Side-chain choices in an antibody Fv against a putative bacterial thioredoxin

The surface covered by this antibody Fv lay across the loops, helices and strands of a putative bacterial thioredoxin. It combined an exposed phenylalanine, a helical stretch rich in arginine, and an acidic patch bordered by an alanine.

Target sequence: MRSGQGEGDHGGRLDAAELGARLGERATLVQFSSAFCQPCRATRRVLADVARMVDGVAHVEIDAEARLDLVRRLDVVRTPTVLVLDAAGRIVRRAAGQPRTADVIAALGAAV

Starting Fv: VH: QVQLVQSGAEVKKPGASVKVSCKASGYTFTYSRMHWVRQAPGQGLEWMGYIFPPNGETKYNEKFKGKATMTSDTSASTAYMELSSLRSDDTAVYYCARPLHPSSGDFGYWGQGTTVTVSS VL: DIVMTQSPSTLSASVGDRVTITCKASQSGVLFVAWYQQKPGKAPKLLISDNDDLQSGVPSRFSGSGSGTEFTLTISSLQPDDFATYFCQQNRYRPLTFGQGTKLEIK

This is the structural model for those sequences.
């Protein structure tokens, strides 16, 4: 997953209103997807499995085409893209492309 | 709670038109496509197409091109489907449906259906 | 168009039975299928997405599986509430297509 090394309040935070969903108590896995995208479907499955295994983790999927405002602000360049948010909604990790389960679990360590 | 509430049943004569509405609540209307699905009496389900409210883009099942016109009013959070030049074989229940996930066509949310009856 | 063929078209079974409904895609590449339950006069209800992802509020006696061109819905111990019509659906290729339905009736 891409490091959140450039993260900060000015470009690295999302709240529940922007997401259209509640943040997870410990972390939130945010997925940007496009319509009829098979890697996006595979990613959804990985993230849903992880969210089920780890208490306090939410999984939120966003249609990139419907949220060009977020796509532009967060520099989402392709789908799927996964962001890992901590409890406060700060972006602590990101990856473009379909992640592996192990990489997602490792990335959650940065949030919790 | 996501809710899709459709307009009431319609009885029409052949050659008429009908416009079915689907009012959405419980989510931001522009964040998802709205699909339409037909079910003729005693028959299975047929996908008719969708509208993408942010830009009005539509995709139709080829079978319904020229028959159905899908539109939306973002300020009213409402999708519409108009059927023109009605015939008796247009008699069906028409559903609006929203995907469970923004990137899929697995319909997690359905309107209650609108029965359109075309008879002479 | 991708044709989704369900079998059987009608299934008679008793409470407590294990039942399996099969859905076959007319070509490879579909990958994932959704399953719906519909009762008379009601809208379809999504039971399973992506072959085996059981939706919230759906009893655990429902399960799905599939690969290649064959997909199944299984009810492990049939209950009175399960008598309905079941549809499979592919959503990889436009037009989106449903199976013709399987009516599950009490024996």
């Amino acid at each position: 997953m891409r490091s959140g090394q450039g993260e900060g309040d000015h470009g690295g935070r999302l709240d529940a209103a922007e997401l259209g969903a509640r943040l997870g108590e410990r972390a939130t896995l945010v997925q940007f997807s496009s319509a009829f995208c098979q890697p996006c479907r595979a990613t959804r499955r990985v993230l849903a499995d992880v969210a089920r295994m780890v208490d306090g983790v939410a999984h939120v999927e966003i249609d990139a085409e419907a949220r060009l405002d977020l796509v532009r602000r967060l520099d989402v360049v392709r789908t799927p893209t996964v962001l890992v948010l901590d409890a406060a909604g700060r972006i602590v990790r990101r990856a473009a492309g379909q992640p592996r389960t192990a990489d997602v679990i490792a990335a959650l360590g940065a949030a919790v | 709670q996501v809710q899709l509430v459709q307009s009431g049943a319609e009885v029409k004569k052949p050659g008429a038109s009908v416009k079915v509405s689907c009012k959405a609540s419980g989510y931001t209307f522009t964040y998802s496509r709205m699909h339409w699905v037909r079910q003729a009496p005693g028959q299975g389900l047929e996908w008719m197409g969708y509208i993408f409210p942010p830009n009005g883009e539509t995709k139709y099942n080829e079978k319904f091109k020229g028959k159905a016109t899908m539109t939306s009013d973002t300020s009213a959070s409402t999708a519409y489907m108009e059927l023109s030049s009605l015939r008796s074989d247009d008699t069906a229940v028409y559903y609006c449906a929203r995907p469970l996930h923004p990137s899929s066509g697995d319909f997690g949310y359905w309107g209650q259906g609108t029965t359109v009856t075309v008879s002479s | 168009d991708i044709v989704m063929t369900q079998s059987p078209s009608t299934l008679s079974a008793s409470v407590g039975d294990r039942v399996t409904i099969t859905c076959k895609a007319s070509q490879s590449g579909v990958l994932f299928v959704a399953w719906y339950q519909q009762k008379p006069g009601k809208a379809p209800k999504l039971l399973i997405s992506d072959n085996d992802d059981l939706q919230s509020g759906v009893p655990s006696r429902f399960s799905g599986s599939g690969s290649g061109t064959e997909f199944t819905l299984t009810i492990s111990s049939l209950q009175p509430d399960d008598f309905a019509t079941y549809f499979c659906q592919q959503n990889r290729y436009r037009p989106l297509t449903f199976g013709q339905g399987t009516k599950l009736e009490i024996k």

Numbering is sequential along each chain and follows no antibody scheme. Binder residues are marked heavy or light, and all others belong to the target. Every structure and outcome came from computational prediction, with nothing measured in a laboratory.

In the starting model, the heavy chain met the acidic patch of Glu61, Asp63 and Glu65, while the light chain faced Gln38, Arg41 and Arg45. Both reached Phe36 and Arg44. Each variant was made from, and compared with, the best design so far, called the baseline.

Light R92W, in CDR-L3, was computed to be unfavorable. The arginine had rested against Gln38, but with tryptophan the complex could not be modelled reliably, so no particular contact could be blamed. The arginine stayed.

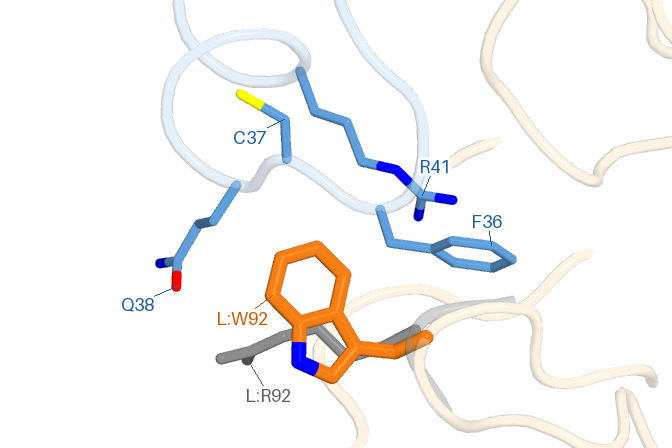
Light R92W near Phe36, Gln38 and Arg41, with the old side chain gray, the new one orange and target residues blue. Each close-up shows one of several predicted models, with close polar atoms joined by dashes; the discussion ignores those that don't recur across predictions.

Light N91M, in the same loop, left computed binding about the same. A hydrogen bond to Arg41 gave way to packing against that residue, and light Asp50 lost its salt bridge to Arg44. The packing may have offset the polar losses, but the substitution was not kept.

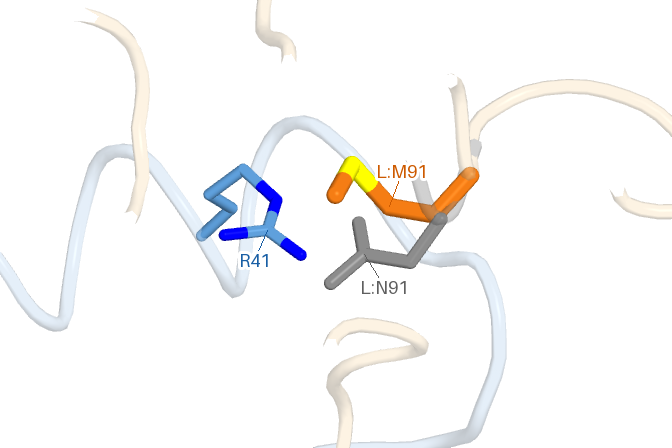
Light N91M beside Arg41.

Heavy F52S/S103G brought a large predicted loss. In CDR-H2, heavy Phe52 had covered Glu65 and Ala66. In CDR-H3, heavy Ser103 had hydrogen-bonded to Arg44 and Glu61 and, backbone to backbone, to Phe36. Removing the ring and the hydroxyl left no dependable binding geometry, and either could have been responsible.

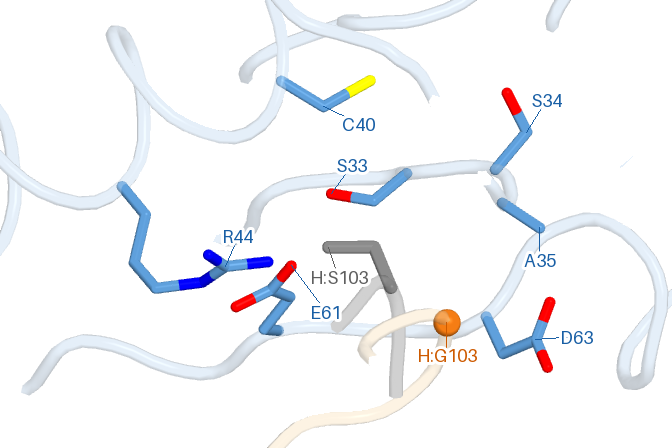
Heavy S103G among Ser33, Ser34, Arg44 and Glu61.

With heavy P54V, in CDR-H2, computed binding went up. Valine lay against Ala66, as proline had. Elsewhere, heavy Ser103 gained a backbone hydrogen bond to Glu61, although heavy Glu57 came close to the like-charged Glu65. Releasing proline's backbone constraint may have let the loops settle better. This variant became the baseline.

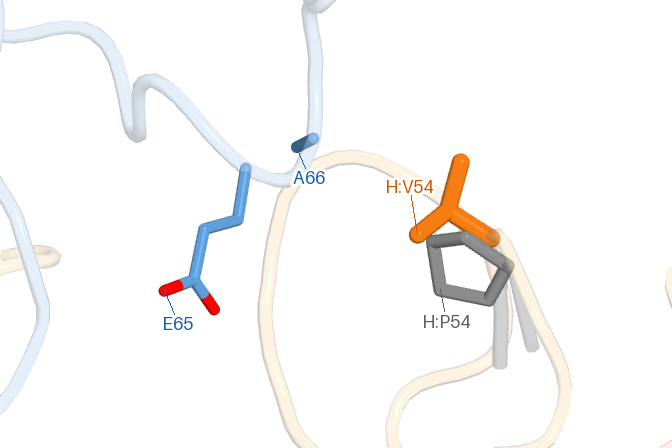
Heavy P54V beside Glu65 and Ala66.

Heavy H101N with light R92S made no appreciable predicted difference. The CDR-H3 asparagine kept histidine's contact with Arg44, while the serine gave up Gln38 and only grazed Arg41. Heavy Ser103 and light Asn91 gained backbone hydrogen bonds to Arg41, and heavy Tyr50 left Phe36. These shifts may have cancelled out, and the baseline stood.

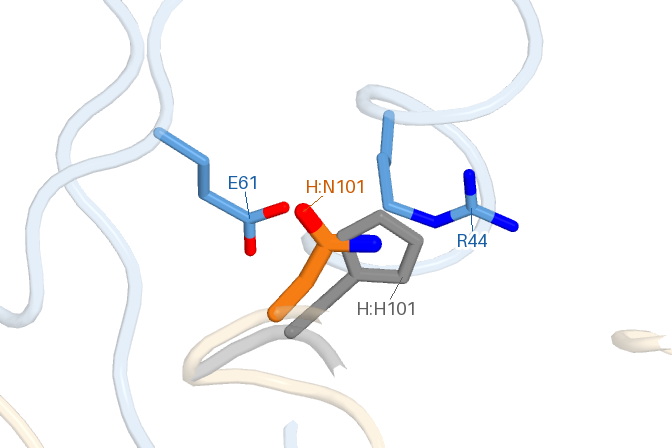
Heavy H101N near Arg44 and Glu61.

Heavy V54I/S103Y was strongly disfavored by the calculation. The valine had touched Ala66, and the serine had sat against Cys40 while bonding to Arg44 and Glu61. The variant could not be placed with confidence. Tyrosine was plausibly too large for the serine's site, though its effect could not be separated from that of isoleucine.

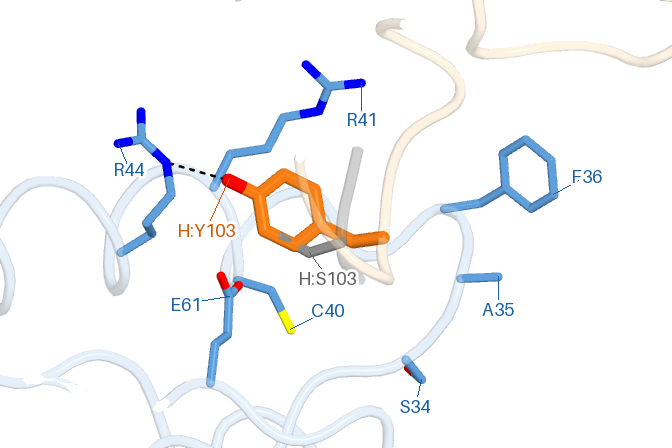
Heavy S103Y among Phe36, Cys40, Arg44 and Glu61.

The CDR-L1 variant light V30D/F32T was expected to be a stronger binder. The valine had made no steady contact, and the phenylalanine had only brushed Gln38 and Arg41. Aspartate now lay against Gln38 with a backbone hydrogen bond, while threonine bonded to Gln38 and leaned on Arg41. Small polar residues seemed to suit this polar surface, outweighing the loss of heavy Tyr50's contact with Phe36 and heavy Ser103's backbone bond to Glu61. Both substitutions were carried forward and shared the credit.

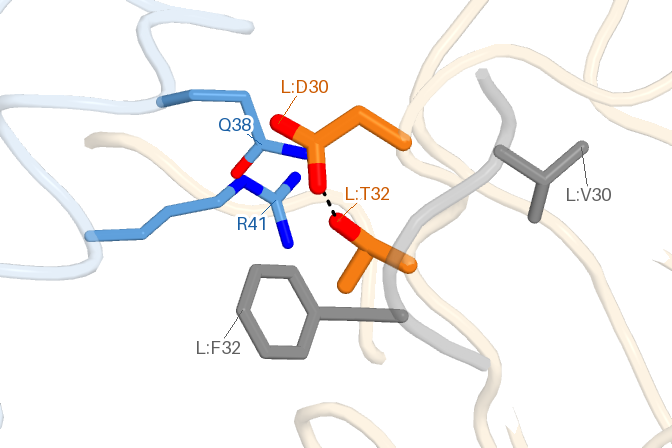
Light V30D/F32T beside Gln38 and Arg41.

Heavy V54Y sent computed binding sharply down. Tyrosine retained the contact with Ala66 and also reached Glu65, so the contacts alone did not explain the result. The ring may have been too bulky for this edge of the interface. Valine stayed.

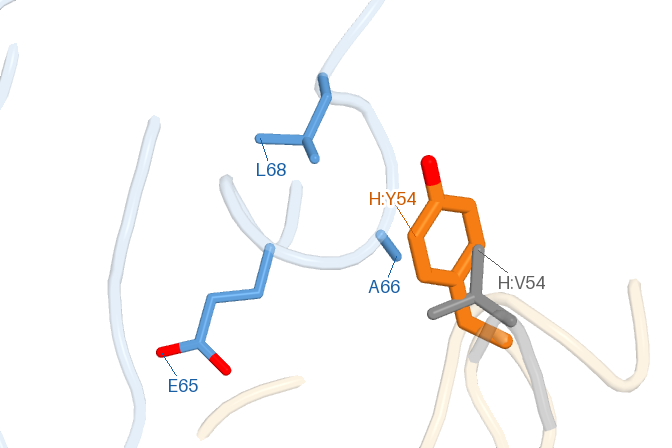
Heavy V54Y near Glu65, Ala66 and Leu68.

Light R94L, in CDR-L3, gave a predicted gain. Both side chains contacted Phe36, but leucine probably offered the ring a better nonpolar partner, with no charge to pull out of water. It joined the baseline.

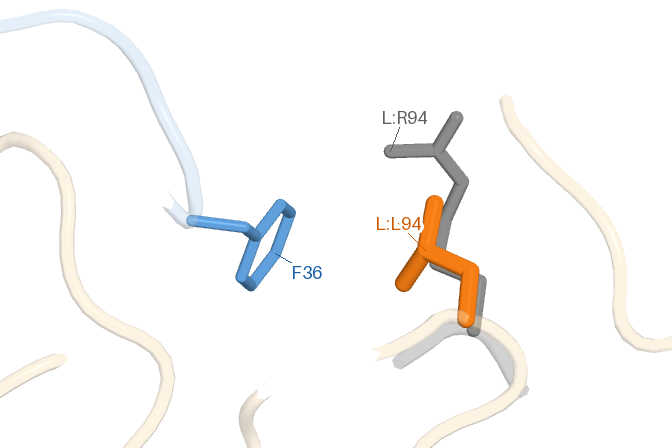
Light R94L beside Phe36.

Heavy Y31D/R33W, in CDR-H1, was computed to be highly unfavorable. The tyrosine had lain against Arg67 and hydrogen-bonded to it, and the arginine had formed salt bridges with Asp63 and Glu65. The Fv now adopted a different pose, with aspartate against Ala102 and tryptophan against the target's Met53, Val54 and Ile105. The original pair probably helped fix the Fv over the acidic patch.

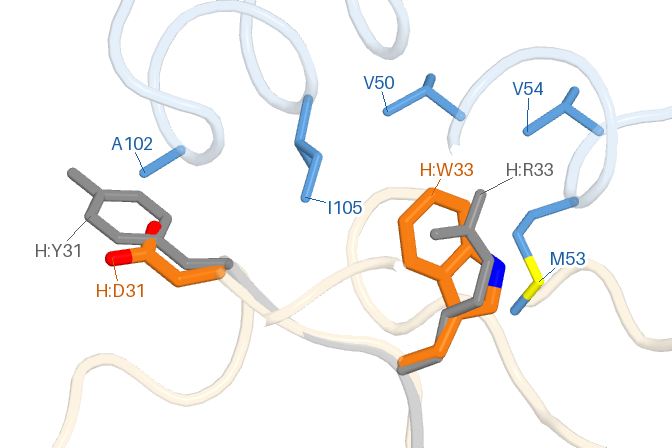
Heavy Y31D/R33W near target Met53, Val54, Ala102 and Ile105, with the old binder laid onto the new pose.

Light D50P/R92H was expected to be a weaker binder. In CDR-L2, the aspartate had made a salt bridge to Arg41 and a backbone hydrogen bond to Arg45, whereas proline held no lasting contact. Histidine stayed against Gln38 but exchanged arginine's bond to the Phe36 backbone for one to Arg41. Light Thr32 also lost its bond to Gln38, and light Leu96 left Phe36. Removing an acid from this basic surface was a likely cause, though it was not isolated.

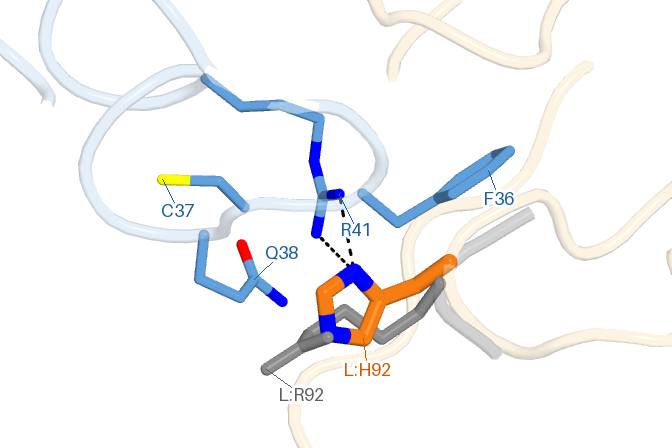
Light R92H near Phe36, Gln38 and Arg41.

Heavy H101D produced a predicted loss. Aspartate kept the contact with Arg44 and added a salt bridge to it, but also sat close to Glu61, and heavy Ser103 lost touch with Ser33. Since uncharged asparagine had been tolerated here in a paired variant, repulsion from Glu61 probably outweighed the new attraction.

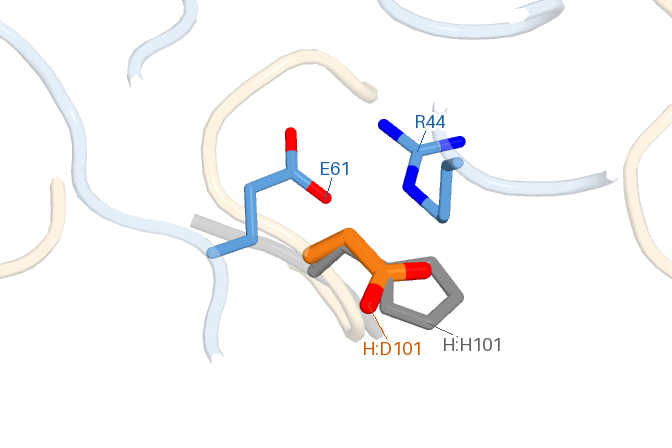
Heavy H101D near Arg44 and Glu61.

Light N91L was roughly neutral in the calculation. The hydrogen bond to Arg41 disappeared, and leucine made only glancing contact with Phe36. Together with the methionine result, this suggested that the bond contributed little. The baseline kept asparagine.

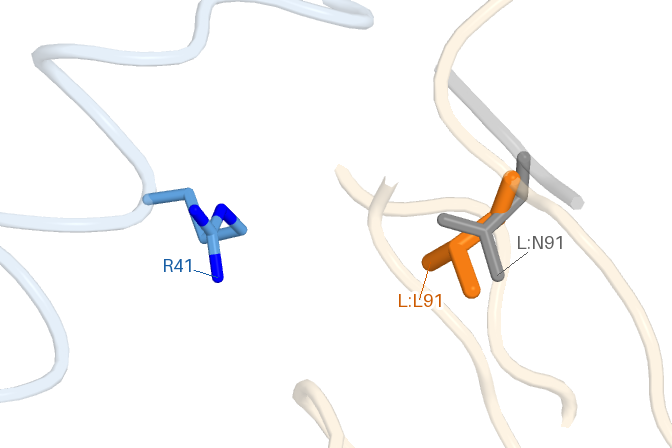
Light N91L beside Arg41.

With heavy S103F, computed binding went down steeply. Phenylalanine preserved the backbone bond to Phe36 and pressed against Ser33, Arg44 and Glu61, but could not supply serine's hydrogen bond to Glu61. Heavy His101 bonded to Glu61 instead, and light Asp50 gained a salt bridge to Arg44. However, heavy Phe52 left Asp63, light Leu96 left Phe36, and light Thr32 lost its bond to Gln38. A large ring in this polar site apparently disturbed both chains.

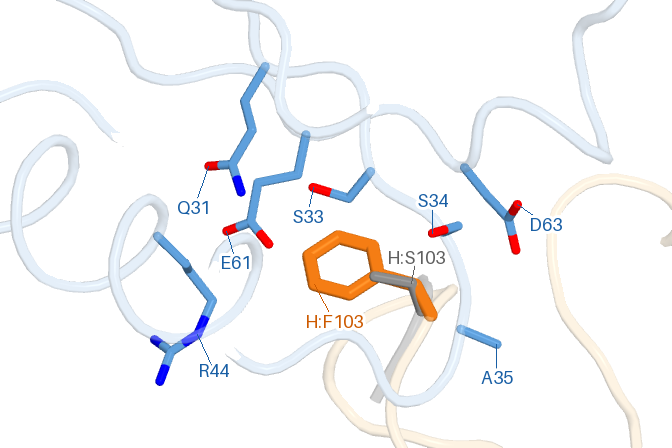
Heavy S103F among Ser33, Ser34, Arg44 and Glu61.

Heavy G105W with light T32W left predicted binding essentially unchanged. The CDR-H3 tryptophan covered Ala35 and Phe36, where glycine had scarcely reached the latter. The light-chain tryptophan replaced threonine's hydrogen bonds to Gln38 and Arg41 with packing against both and against Phe36. Backbone bonds from heavy Ser103 to Phe36 and light Asp30 to Gln38 were lost, as was heavy Phe52's contact with Asp63. The added packing seemed only to repay these losses, and neither substitution was kept.

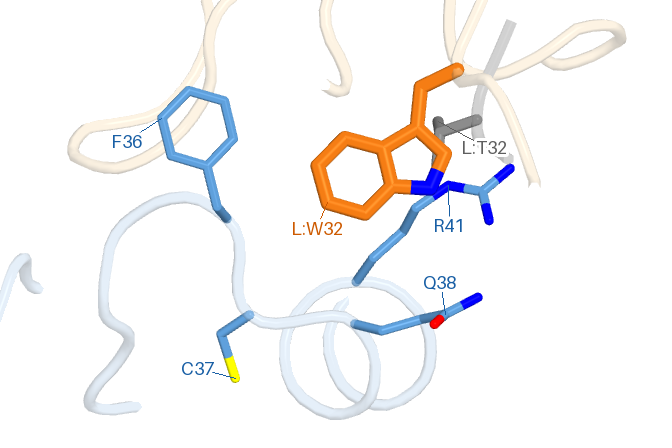
Light T32W near Phe36, Gln38 and Arg41.

Light D53S, in CDR-L2, was neither favored nor disfavored by the calculation. Aspartate and serine each only skimmed Arg45, as might be expected of a peripheral position. The baseline was unchanged.

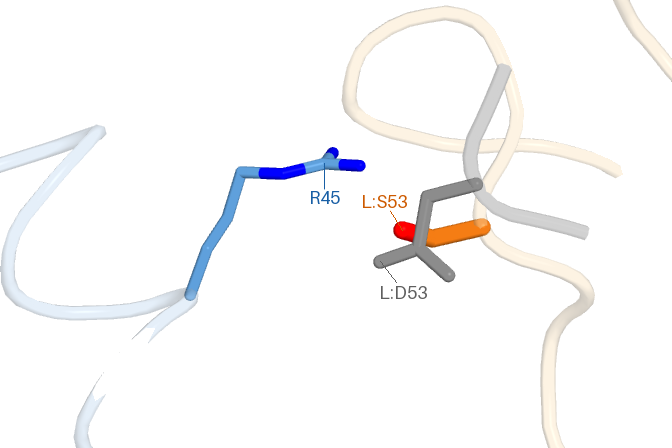
Light D53S beside Arg45.

The best design overall carried heavy P54V and light V30D/F32T/R94L, and was expected to be a much stronger binder than the starting Fv.

Final Fv: VH: QVQLVQSGAEVKKPGASVKVSCKASGYTFTYSRMHWVRQAPGQGLEWMGYIFPVNGETKYNEKFKGKATMTSDTSASTAYMELSSLRSDDTAVYYCARPLHPSSGDFGYWGQGTTVTVSS VL: DIVMTQSPSTLSASVGDRVTITCKASQSGDLTVAWYQQKPGKAPKLLISDNDDLQSGVPSRFSGSGSGTEFTLTISSLQPDDFATYFCQQNRYLPLTFGQGTKLEIK

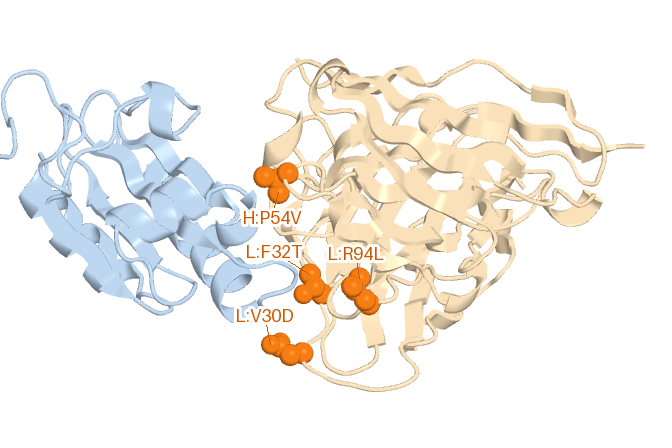
The final complex, with the target pale blue, the binder pale orange and side chains that differ from the start as orange spheres.

On the heavy chain, the predictions favored a small hydrogen-bonding residue, heavy Ser103, beside Glu61, and a compact nonpolar one, heavy Val54, against Ala66. They also favored keeping heavy Arg33 opposite Asp63 and Glu65, heavy Tyr31 against Arg67, and heavy Phe52 over the acidic patch, although that evidence came from paired substitutions. On the light chain, they favored the small polar pair of light Asp30 and light Thr32 at Gln38 and Arg41, hydrophobic light Leu94 against Phe36, and probably an acid at light position 50 facing the arginines. Light positions 53 and 91 tolerated the changes tried. The calculations argued against aromatic rings at heavy positions 54 and 103, tryptophan at light position 92, and a negative charge at heavy position 101, where reaching Arg44 also meant approaching Glu61.